# Side-chain changes in a nanobody against a bacterial nucleotidyltransferase

Target, a bacterial nucleotidyltransferase: MRRDARAYLWDIQQAADAIMRFLDGFDPTTFAENELVYSAVERKFEIIGEALGQLAKVDPDLALRVPDMRDIIAFRNVLIHGYAGIEHRRVWDIAQSALPGLRTVVAELLGDLGR

Starting nanobody, numbered sequentially along the chain: QVQLVESGGGLVQTGGSLRLSCAASGRTFSIKKMGWFRQAPGKEREFVSSISVIFMLPFYANSVKGRFTISRDNAKNTVYLQMNSLKAEDTAVYYCAAWVNNVFDIDLVSTVDYWGQGTQVTVSS

Computed backbone of the complex, before any changes:
């Protein structure tokens, strides 16, 4: 249980950090015009949502401490099953608004689990 | 402070439709999520639907899924509840809700920070 939860939290952290690196130097307009970058960012959000969904299965109380948990899991489903796709500006806005809080809490939870 | 004002309630026949609106004013920048609860006479207030400000993703109670649609106009800080295929069981006072401190991302009455005054929806045969 704890080892599985640490692994999922680690996956979330790595994916969130990668998004921050991918977005460096972009603005909402240049991001939306760059298929390579927005595809990479969307894939990382899918990874975050999957790992968080798995965390919720193995440790639901811990998963609930992750901010926007339900929204992030549902966002993965939109990205995977999006018939018409998603506006890339919305992906940008979600990254700017949700990632800082997510990264902070995940780091805290990993620290707690490590000691 | 946040103020919520509902409108759009009324009397409608079974199978009919209504659209509720809830306009938020005051310190609206702090709102993370808005939604709707309802309370039938003699019943506890129950969750109907919510939508997050950032993700714009809707959530629904099972009893209304497929019949009700929540949406938000971010520019006006207004949420809408389109209610279709209305049933007698949908008769209730509908309350707009706003969350500013939804740390656990849970749609319970106890987690709501601001309520509207309510609007009556009555579904008759």
């Amino acid at each position: 249980m704890r080892r599985d939860a640490r692994a999922y939290l680690w996956d979330i952290q790595q994916a969130a950090d990668a998004i921050m690196r991918f977005l460096d130097g972009f603005d909402p307009t240049t991001f939306a015009e760059n298929e390579l970058v927005y595809s990479a960012v969307e894939r990382k959000f899918e990874i975050i949502g999957e790992a968080l969904g798995q965390l919720a299965k193995v440790d639901p109380d811990l998963a609930l401490r992750v901010p926007d948990m339900r929204d992030i899991i549902a966002f993965r489903n939109v990205l995977i099953h999006g018939y018409a796709g998603i506006e890339h500006r919305r992906v940008w806005d979600i990254a700017q608004s949700a990632l800082p809080g997510l990264r902070t809490v995940v780091a805290e939870l990993l620290g707690d689990l490590g000691r | 402070q946040v103020q919520l004002v509902e409108s759009g309630g009324g009397l409608v026949q079974t199978g009919g439709s209504l659209r509720l609106s809830c306009a938020a004013s005051g310190r609206t920048f702090s709102i993370k999520k808005m939604g709707w609860f309802r309370q039938a006479p003699g019943k506890e207030r129950e969750f109907v639907s919510s939508i997050s400000v950032i993700f714009m993703l809707p959530f629904y109670a099972n009893s209304v899924k497929g019949r009700f649609t929540i949406s938000r106009d971010n520019a006006k800080n207004t949420v809408y509840l389109q209610m279709n295929s209305l049933k007698a069981e949908d008769t209730a006072v509908y309350y707009c809700a706003a969350w500013v401190n939804n740390v656990f991302d849970i749609d319970l009455v106890s987690t709501v920070d601001y309520w509207g005054q309510g609007t009556q929806v009555t579904v008759s045969s």

Nothing was measured at the bench: every structure and every outcome here was a computer prediction.

## Step 1: F55→Y and L57→F

Should F55→Y and L57→F be made in the binder's CDR2, the prediction ran, recognition of the target would deteriorate sharply. Binder F55 had nestled among target D68, D71, I72, F75, I94 and A98, while L57 lay against target D71, A74 and F75. The variant could not be placed reliably. Two larger side chains may have crowded this patch, but their effects could not be separated. The starting design was kept.

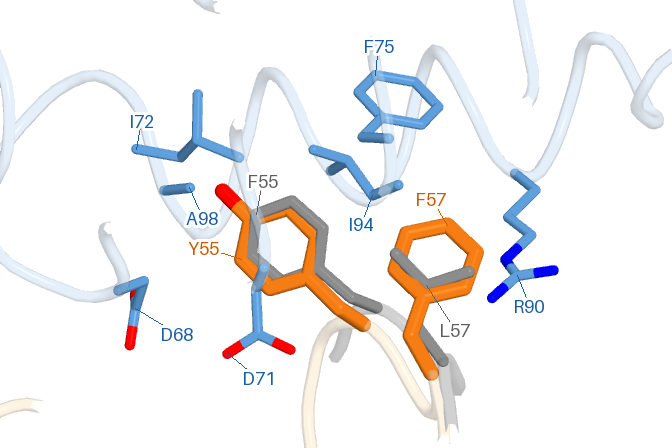
F55→Y and L57→F near target D68, D71, F75 and I94, with old side chains in gray, new ones in orange and target residues in blue. Throughout, dashed lines are the polar contacts of just the one model drawn; some don't hold up in repeat predictions, and the text doesn't count them.

## Step 2: L57→F and F59→P

The model said that L57→F with F59→P greatly weakened the interface. The ring of binder F59, also in CDR2, had covered target R70, D71 and A74, and no dependable binding geometry emerged for the variant. Proline removed that ring and may have distorted the backbone. L57→F had now featured in two losses, though never alone. Neither change was kept.

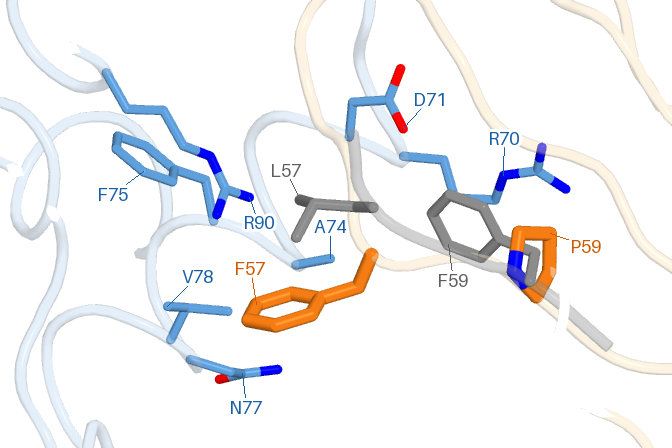
L57→F and F59→P, overlaid on the earlier pose, near target R70, D71, A74 and F75.

## Step 3: F55→N and D105→L

F55→N with D105→L probably left the binder binding far less tightly, as computed. Asparagine replaced a broad hydrophobic ring with a small amide, and leucine removed the charge by which D105, in CDR3, had formed a salt bridge with target R70. Either loss could have mattered, and the new contacts were uncertain. The starting design remained the best design so far.

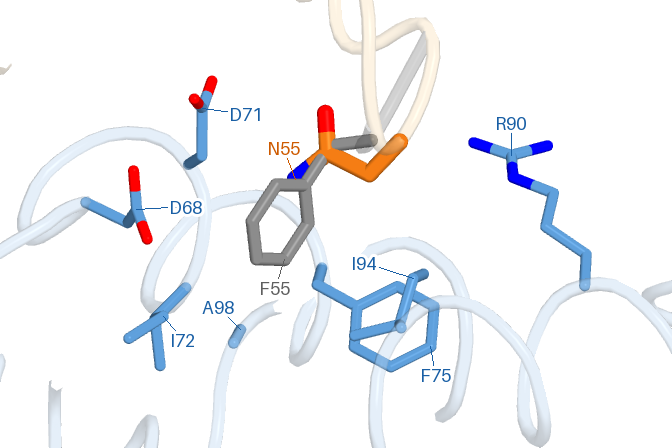
F55→N, overlaid on the earlier pose, among target D68, I72, F75 and I94.

## Step 4: L57→T

Against the target, L57→T made for a better predicted binder. Leucine had only rested against target D71, A74 and F75. Threonine stayed in touch with A74 and F75 and hydrogen-bonded to D71, so its mix of methyl and hydroxyl plausibly suited this border between nonpolar and acidic surface.

Elsewhere, binder K33 traded an unfavorable approach to target R70 for a salt bridge with D71, and binder F104 reached target L64. Binder D105 lost its salt bridge and hydrogen bond to target R70. T57 was carried forward.

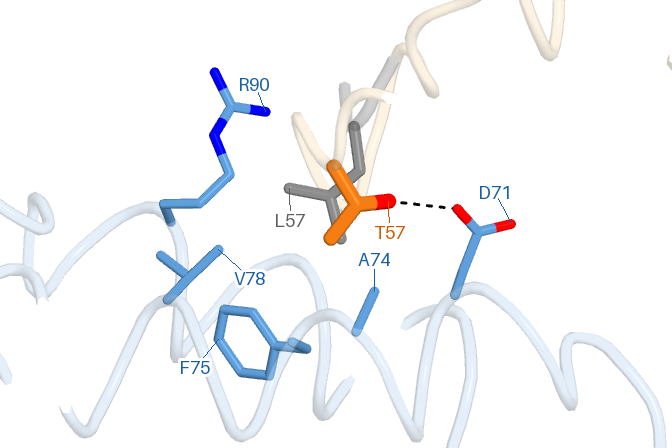
L57→T beside target D71, A74 and F75.

## Step 5: F55→L

In the F55→L variant, the binder's predicted hold on the target was much weaker. The ring had spanned target D68, D71, I72, F75 and I94, whereas leucine yielded no trustworthy arrangement. Hydrophobicity alone seemed insufficient here, and the site probably needed the breadth of an aromatic ring. F55 stayed.

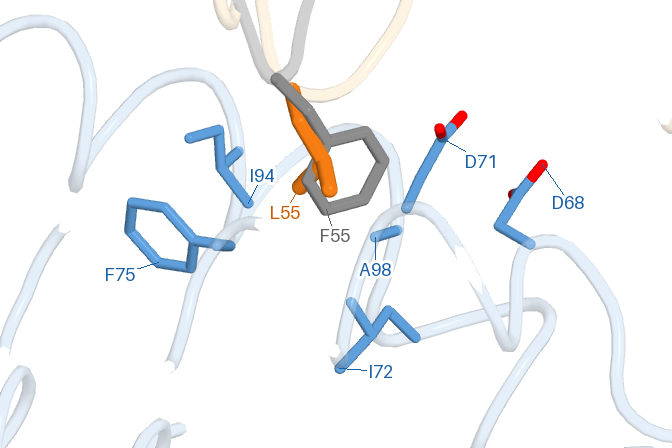
F55→L among target D68, D71, I72, F75 and I94.

## Step 6: I54→D

Were I54→D made, recognition of the target was expected to deteriorate severely. Binder I54, in CDR2, had leaned on target I94 and made a backbone hydrogen bond with target R90. With aspartate, the binder's position became uncertain. A short, charged side chain was probably a poor partner for I94, even with an arginine nearby. The change was dropped.

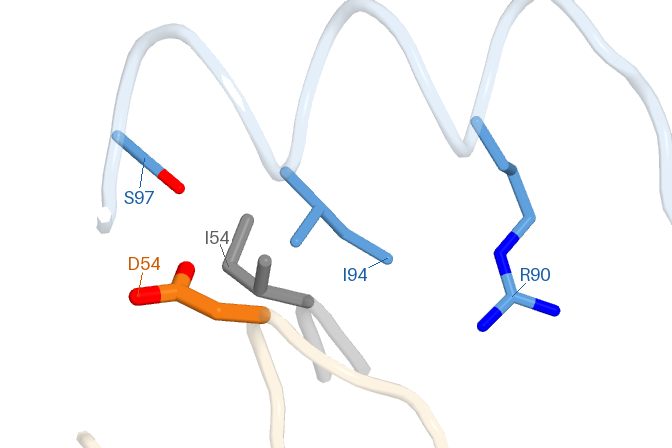
I54→D near target R90, I94 and S97.

## Step 7: F55→K

According to the model, F55→K weakened the interface drastically. Lysine might in principle have paired with target D68 or D71, but no convincing complex appeared. The ring it replaced had also covered target I72, F75 and I94, a nonpolar surface that a flexible, charged chain presumably matched poorly. F55 again stayed.

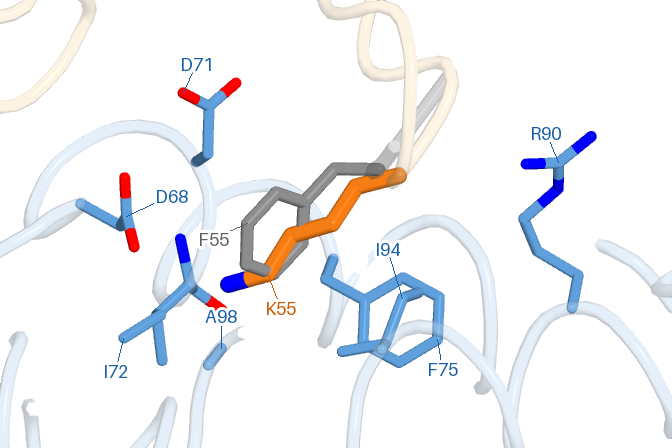
F55→K, overlaid on the earlier pose, near target D68, D71, I72 and F75.

## Step 8: I54→L

By prediction, I54→L probably left the binder binding the target more tightly. Isoleucine had packed against target I94, and leucine extended that contact to D93 and S97. Branching farther from the backbone may have let it lie better along this helix.

Binder D105 also gained hydrogen bonds to the backbone of target M69 and R70. Against that, binder K33 lost its bridge to target D71 and again approached R70, and binder F104 left target L64. The variant with L54 and T57 became the best design so far.

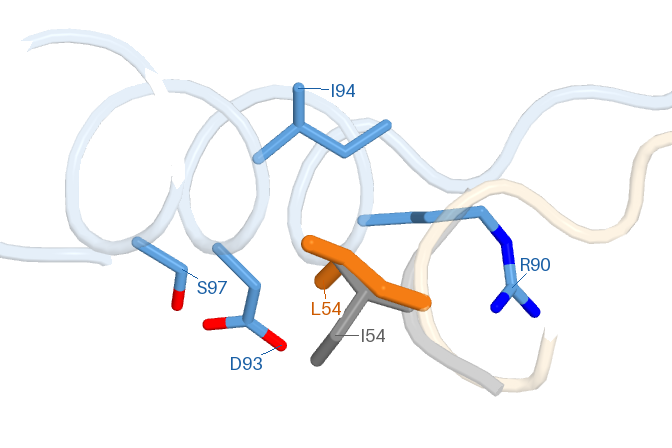
I54→L beside target R90, D93, I94 and S97.

## Step 9: F55→Y and M56→G

Against the target, F55→Y with M56→G made for a better binder in the model. Tyrosine kept the ring's contacts with target D68, D71, I72, F75 and I94 and added a hydrogen bond to D68. Binder M56 had rested on target R90, which glycine only grazed.

The new hydroxyl could have helped, as could glycine's backbone freedom, but neither was tested alone. Tyrosine had also been part of the loss in step 1, so that loss probably owed something to the residues around it. Both changes were kept.

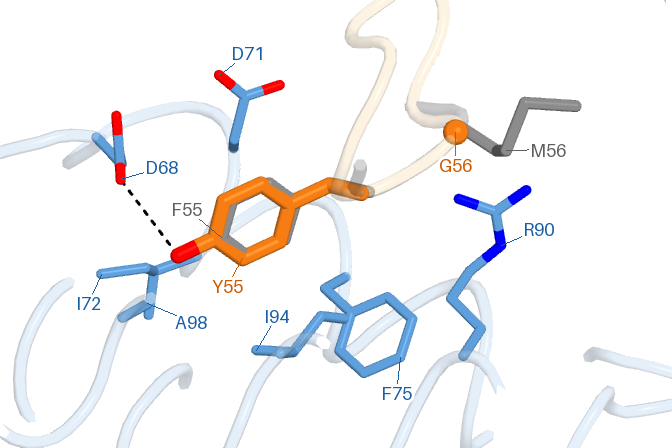
F55→Y and M56→G near target D68, F75, R90 and I94.

## Step 10: F59→L

With F59→L, the binder's computed hold on the target was far weaker. Phenylalanine had lain across target R70, D71 and A74, and the leucine variant found no reliable placement. As at position 55, a smaller aliphatic group seemed unable to stand in for a flat ring. F59 was retained.

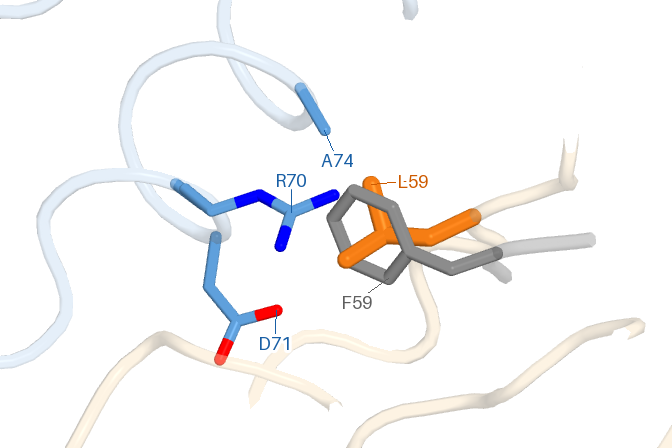
F59→L beside target R70, D71 and A74.

## Step 11: T57→K

Should T57→K be made, the model indicated, recognition of the target would fall off steeply. Threonine had hydrogen-bonded to target D71 while touching A74 and F75, and lysine's contacts could not be established. Its charge complemented D71, but its length probably did not fit such close quarters. T57 stayed.

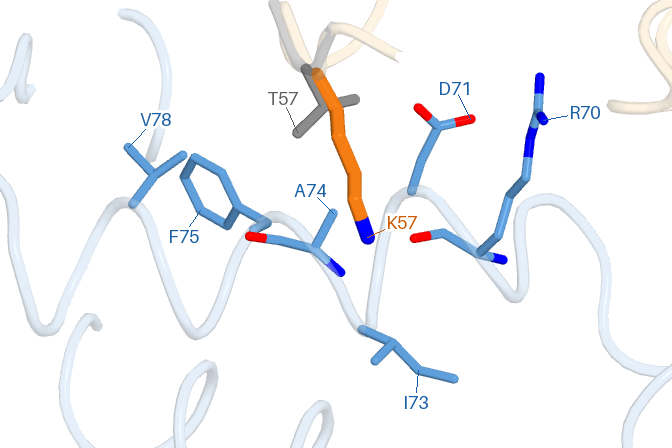
T57→K, overlaid on the earlier pose, near target D71, A74 and F75.

## Step 12: G56→S

The model said that G56→S greatly weakened the interface. Where glycine had hardly reached target R90, serine hydrogen-bonded to it, and binder S52 gained a hydrogen bond to target D71. These contacts did not explain the loss. The loop may have favored a backbone shape most accessible to glycine, and G56 was retained.

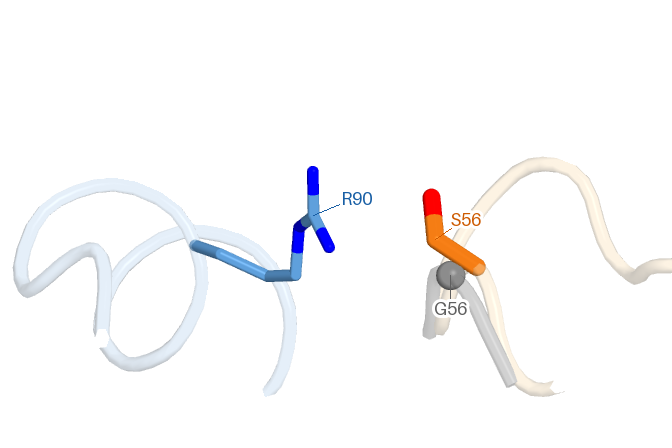
G56→S beside target R90.

## Step 13: Y55→S and G56→P

Y55→S with G56→P probably left the binder binding much less tightly, by the computed result. Serine kept a hydroxyl but lacked the ring that had covered target I72, F75 and I94, while proline stiffened a flexible point in the loop. The bound geometry was unresolved, and either change could have been responsible. Both were dropped.

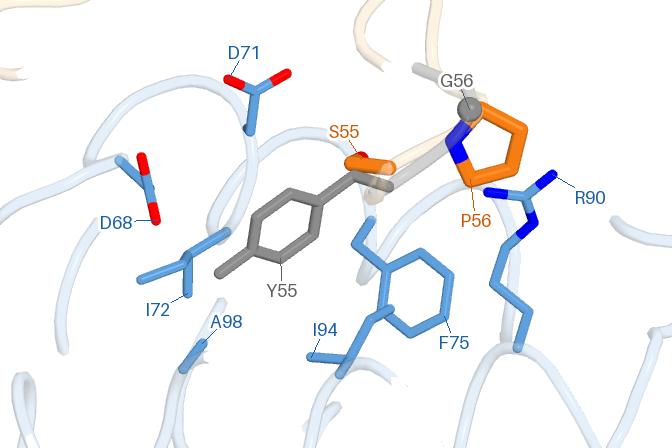
Y55→S and G56→P, overlaid on the earlier pose, near target D68, F75, R90 and I94.

## Step 14: I106→F

Against the target, I106→F in CDR3 made for a better predicted binder. Isoleucine had only brushed target R70, whereas phenylalanine settled against it. Aromatic rings pair well with both the long chain and the flat, charged end of arginine, which may account for the gain. F106 joined the best design so far.

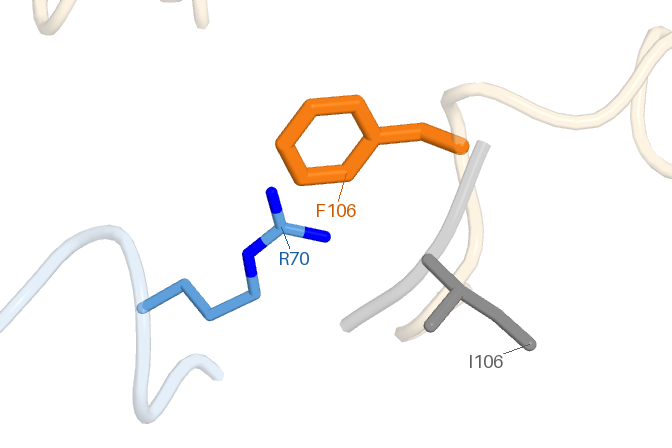
I106→F beside target R70.

## Step 15: D107→E

In the D107→E variant, the binder's modelled hold on the target was weaker. Aspartate had scarcely reached target R70, and the longer glutamate formed a salt bridge with it. However, binder K33, which had by now regained its bridge to target D71, lost it and sat near the like-charged R70. Binder F104 also lost its packing against target M69 and its backbone hydrogen bond with R70. The new ion pair apparently cost more than it returned, and D107 stayed.

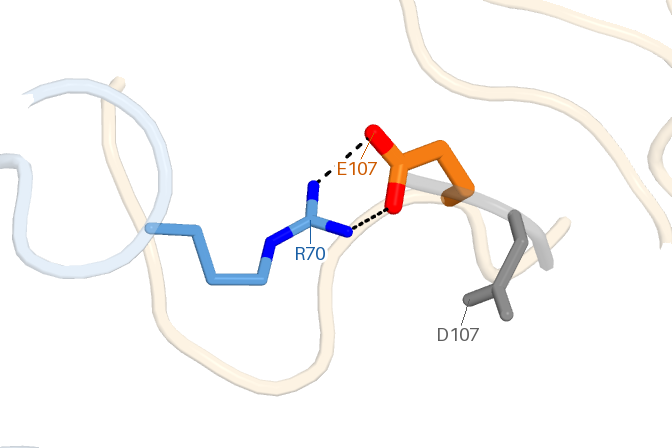
D107→E beside target R70.

## Step 16: K33→R

Were K33→R made in CDR1, recognition of the target was predicted to improve. Both lysine and arginine formed a salt bridge with target D71, so the contacts alone did not show why. Arginine's guanidinium can grip a carboxylate with paired hydrogen bonds, and may have steadied a bridge that had come and gone with lysine. R33 was carried forward.

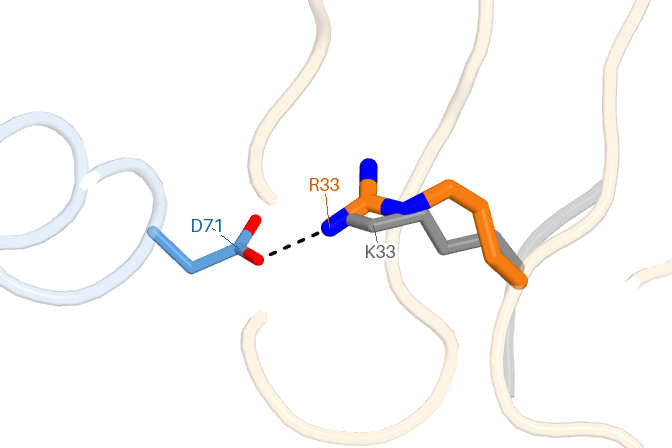
K33→R beside target D71.

## Step 17: F104→P

The model said that F104→P in CDR3 left the interface about as strong as before. Proline kept the contact with target L64 and the backbone hydrogen bond with R70, but gave up packing against M69 and R70. That extra packing therefore seemed dispensable, unless proline's rigidity made up for it. With no clear gain, F104 remained.

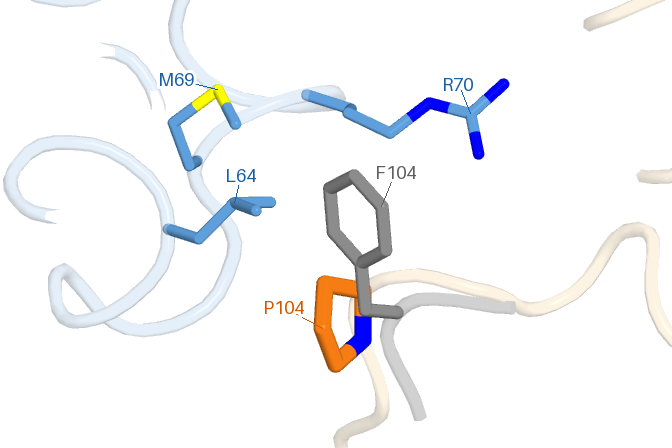
F104→P near target L64, M69 and R70.

## Step 18: L54→R

L54→R probably left the binder binding far less tightly, according to the prediction. Arginine kept the backbone hydrogen bond with target R90, formed a salt bridge with D68 and touched A98, but abandoned leucine's contacts with D93, I94 and S97. As with aspartate in step 6, a charge seemed a poor substitute for nonpolar packing on this helix. L54 was retained.

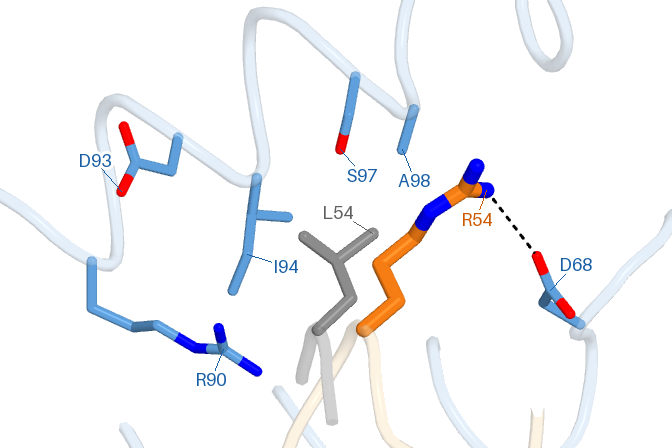
L54→R near target D68, R90, D93, I94, S97 and A98.

## The resulting design

The best design overall came from step 16 and carried K33→R, I54→L, F55→Y, M56→G, L57→T and I106→F. It was predicted to be a far better binder than the starting design, with a confidently modelled interface.

Final sequence: QVQLVESGGGLVQTGGSLRLSCAASGRTFSIKRMGWFRQAPGKEREFVSSISVLYGTPFYANSVKGRFTISRDNAKNTVYLQMNSLKAEDTAVYYCAAWVNNVFDFDLVSTVDYWGQGTQVTVSS

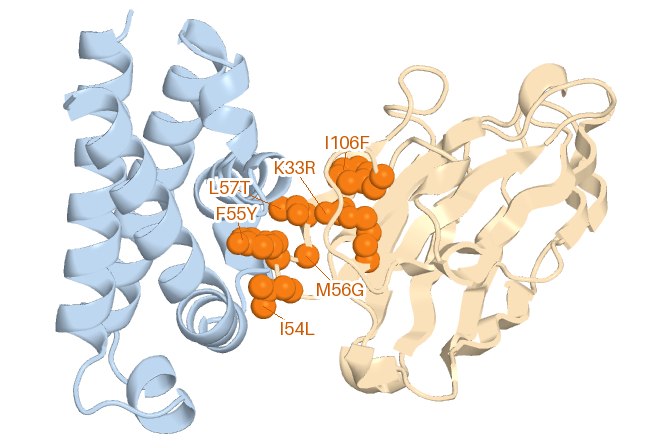
The whole final complex, with the target in pale blue, the binder in pale orange and side chains that differ from the start as orange spheres.

## What this target wanted from a binder

The predictions favored an interface carried by CDR2. They preferred leucine at binder position 54, against target D93, I94 and S97, and aromatic rings at 55 and 59. Y55 covered target I72, F75 and I94 while hydrogen-bonding to D68, and F59 lay over target R70, D71 and A74. Between the rings, they favored glycine at 56, alongside Y55, and a small threonine at 57 that could hydrogen-bond to target D71. The other loops added support, with arginine at 33 pairing with target D71 and phenylalanine at 106 resting on target R70. Position 104 tolerated proline.

The predictions disfavored losing the ring at 55 or 59, placing a charge at 54, putting lysine at 55 or 57, and exchanging G56 for serine. An added polar contact was not enough in itself: S56, E107 and R54 each made one, yet each was predicted to bind less well, the last two while giving up existing packing.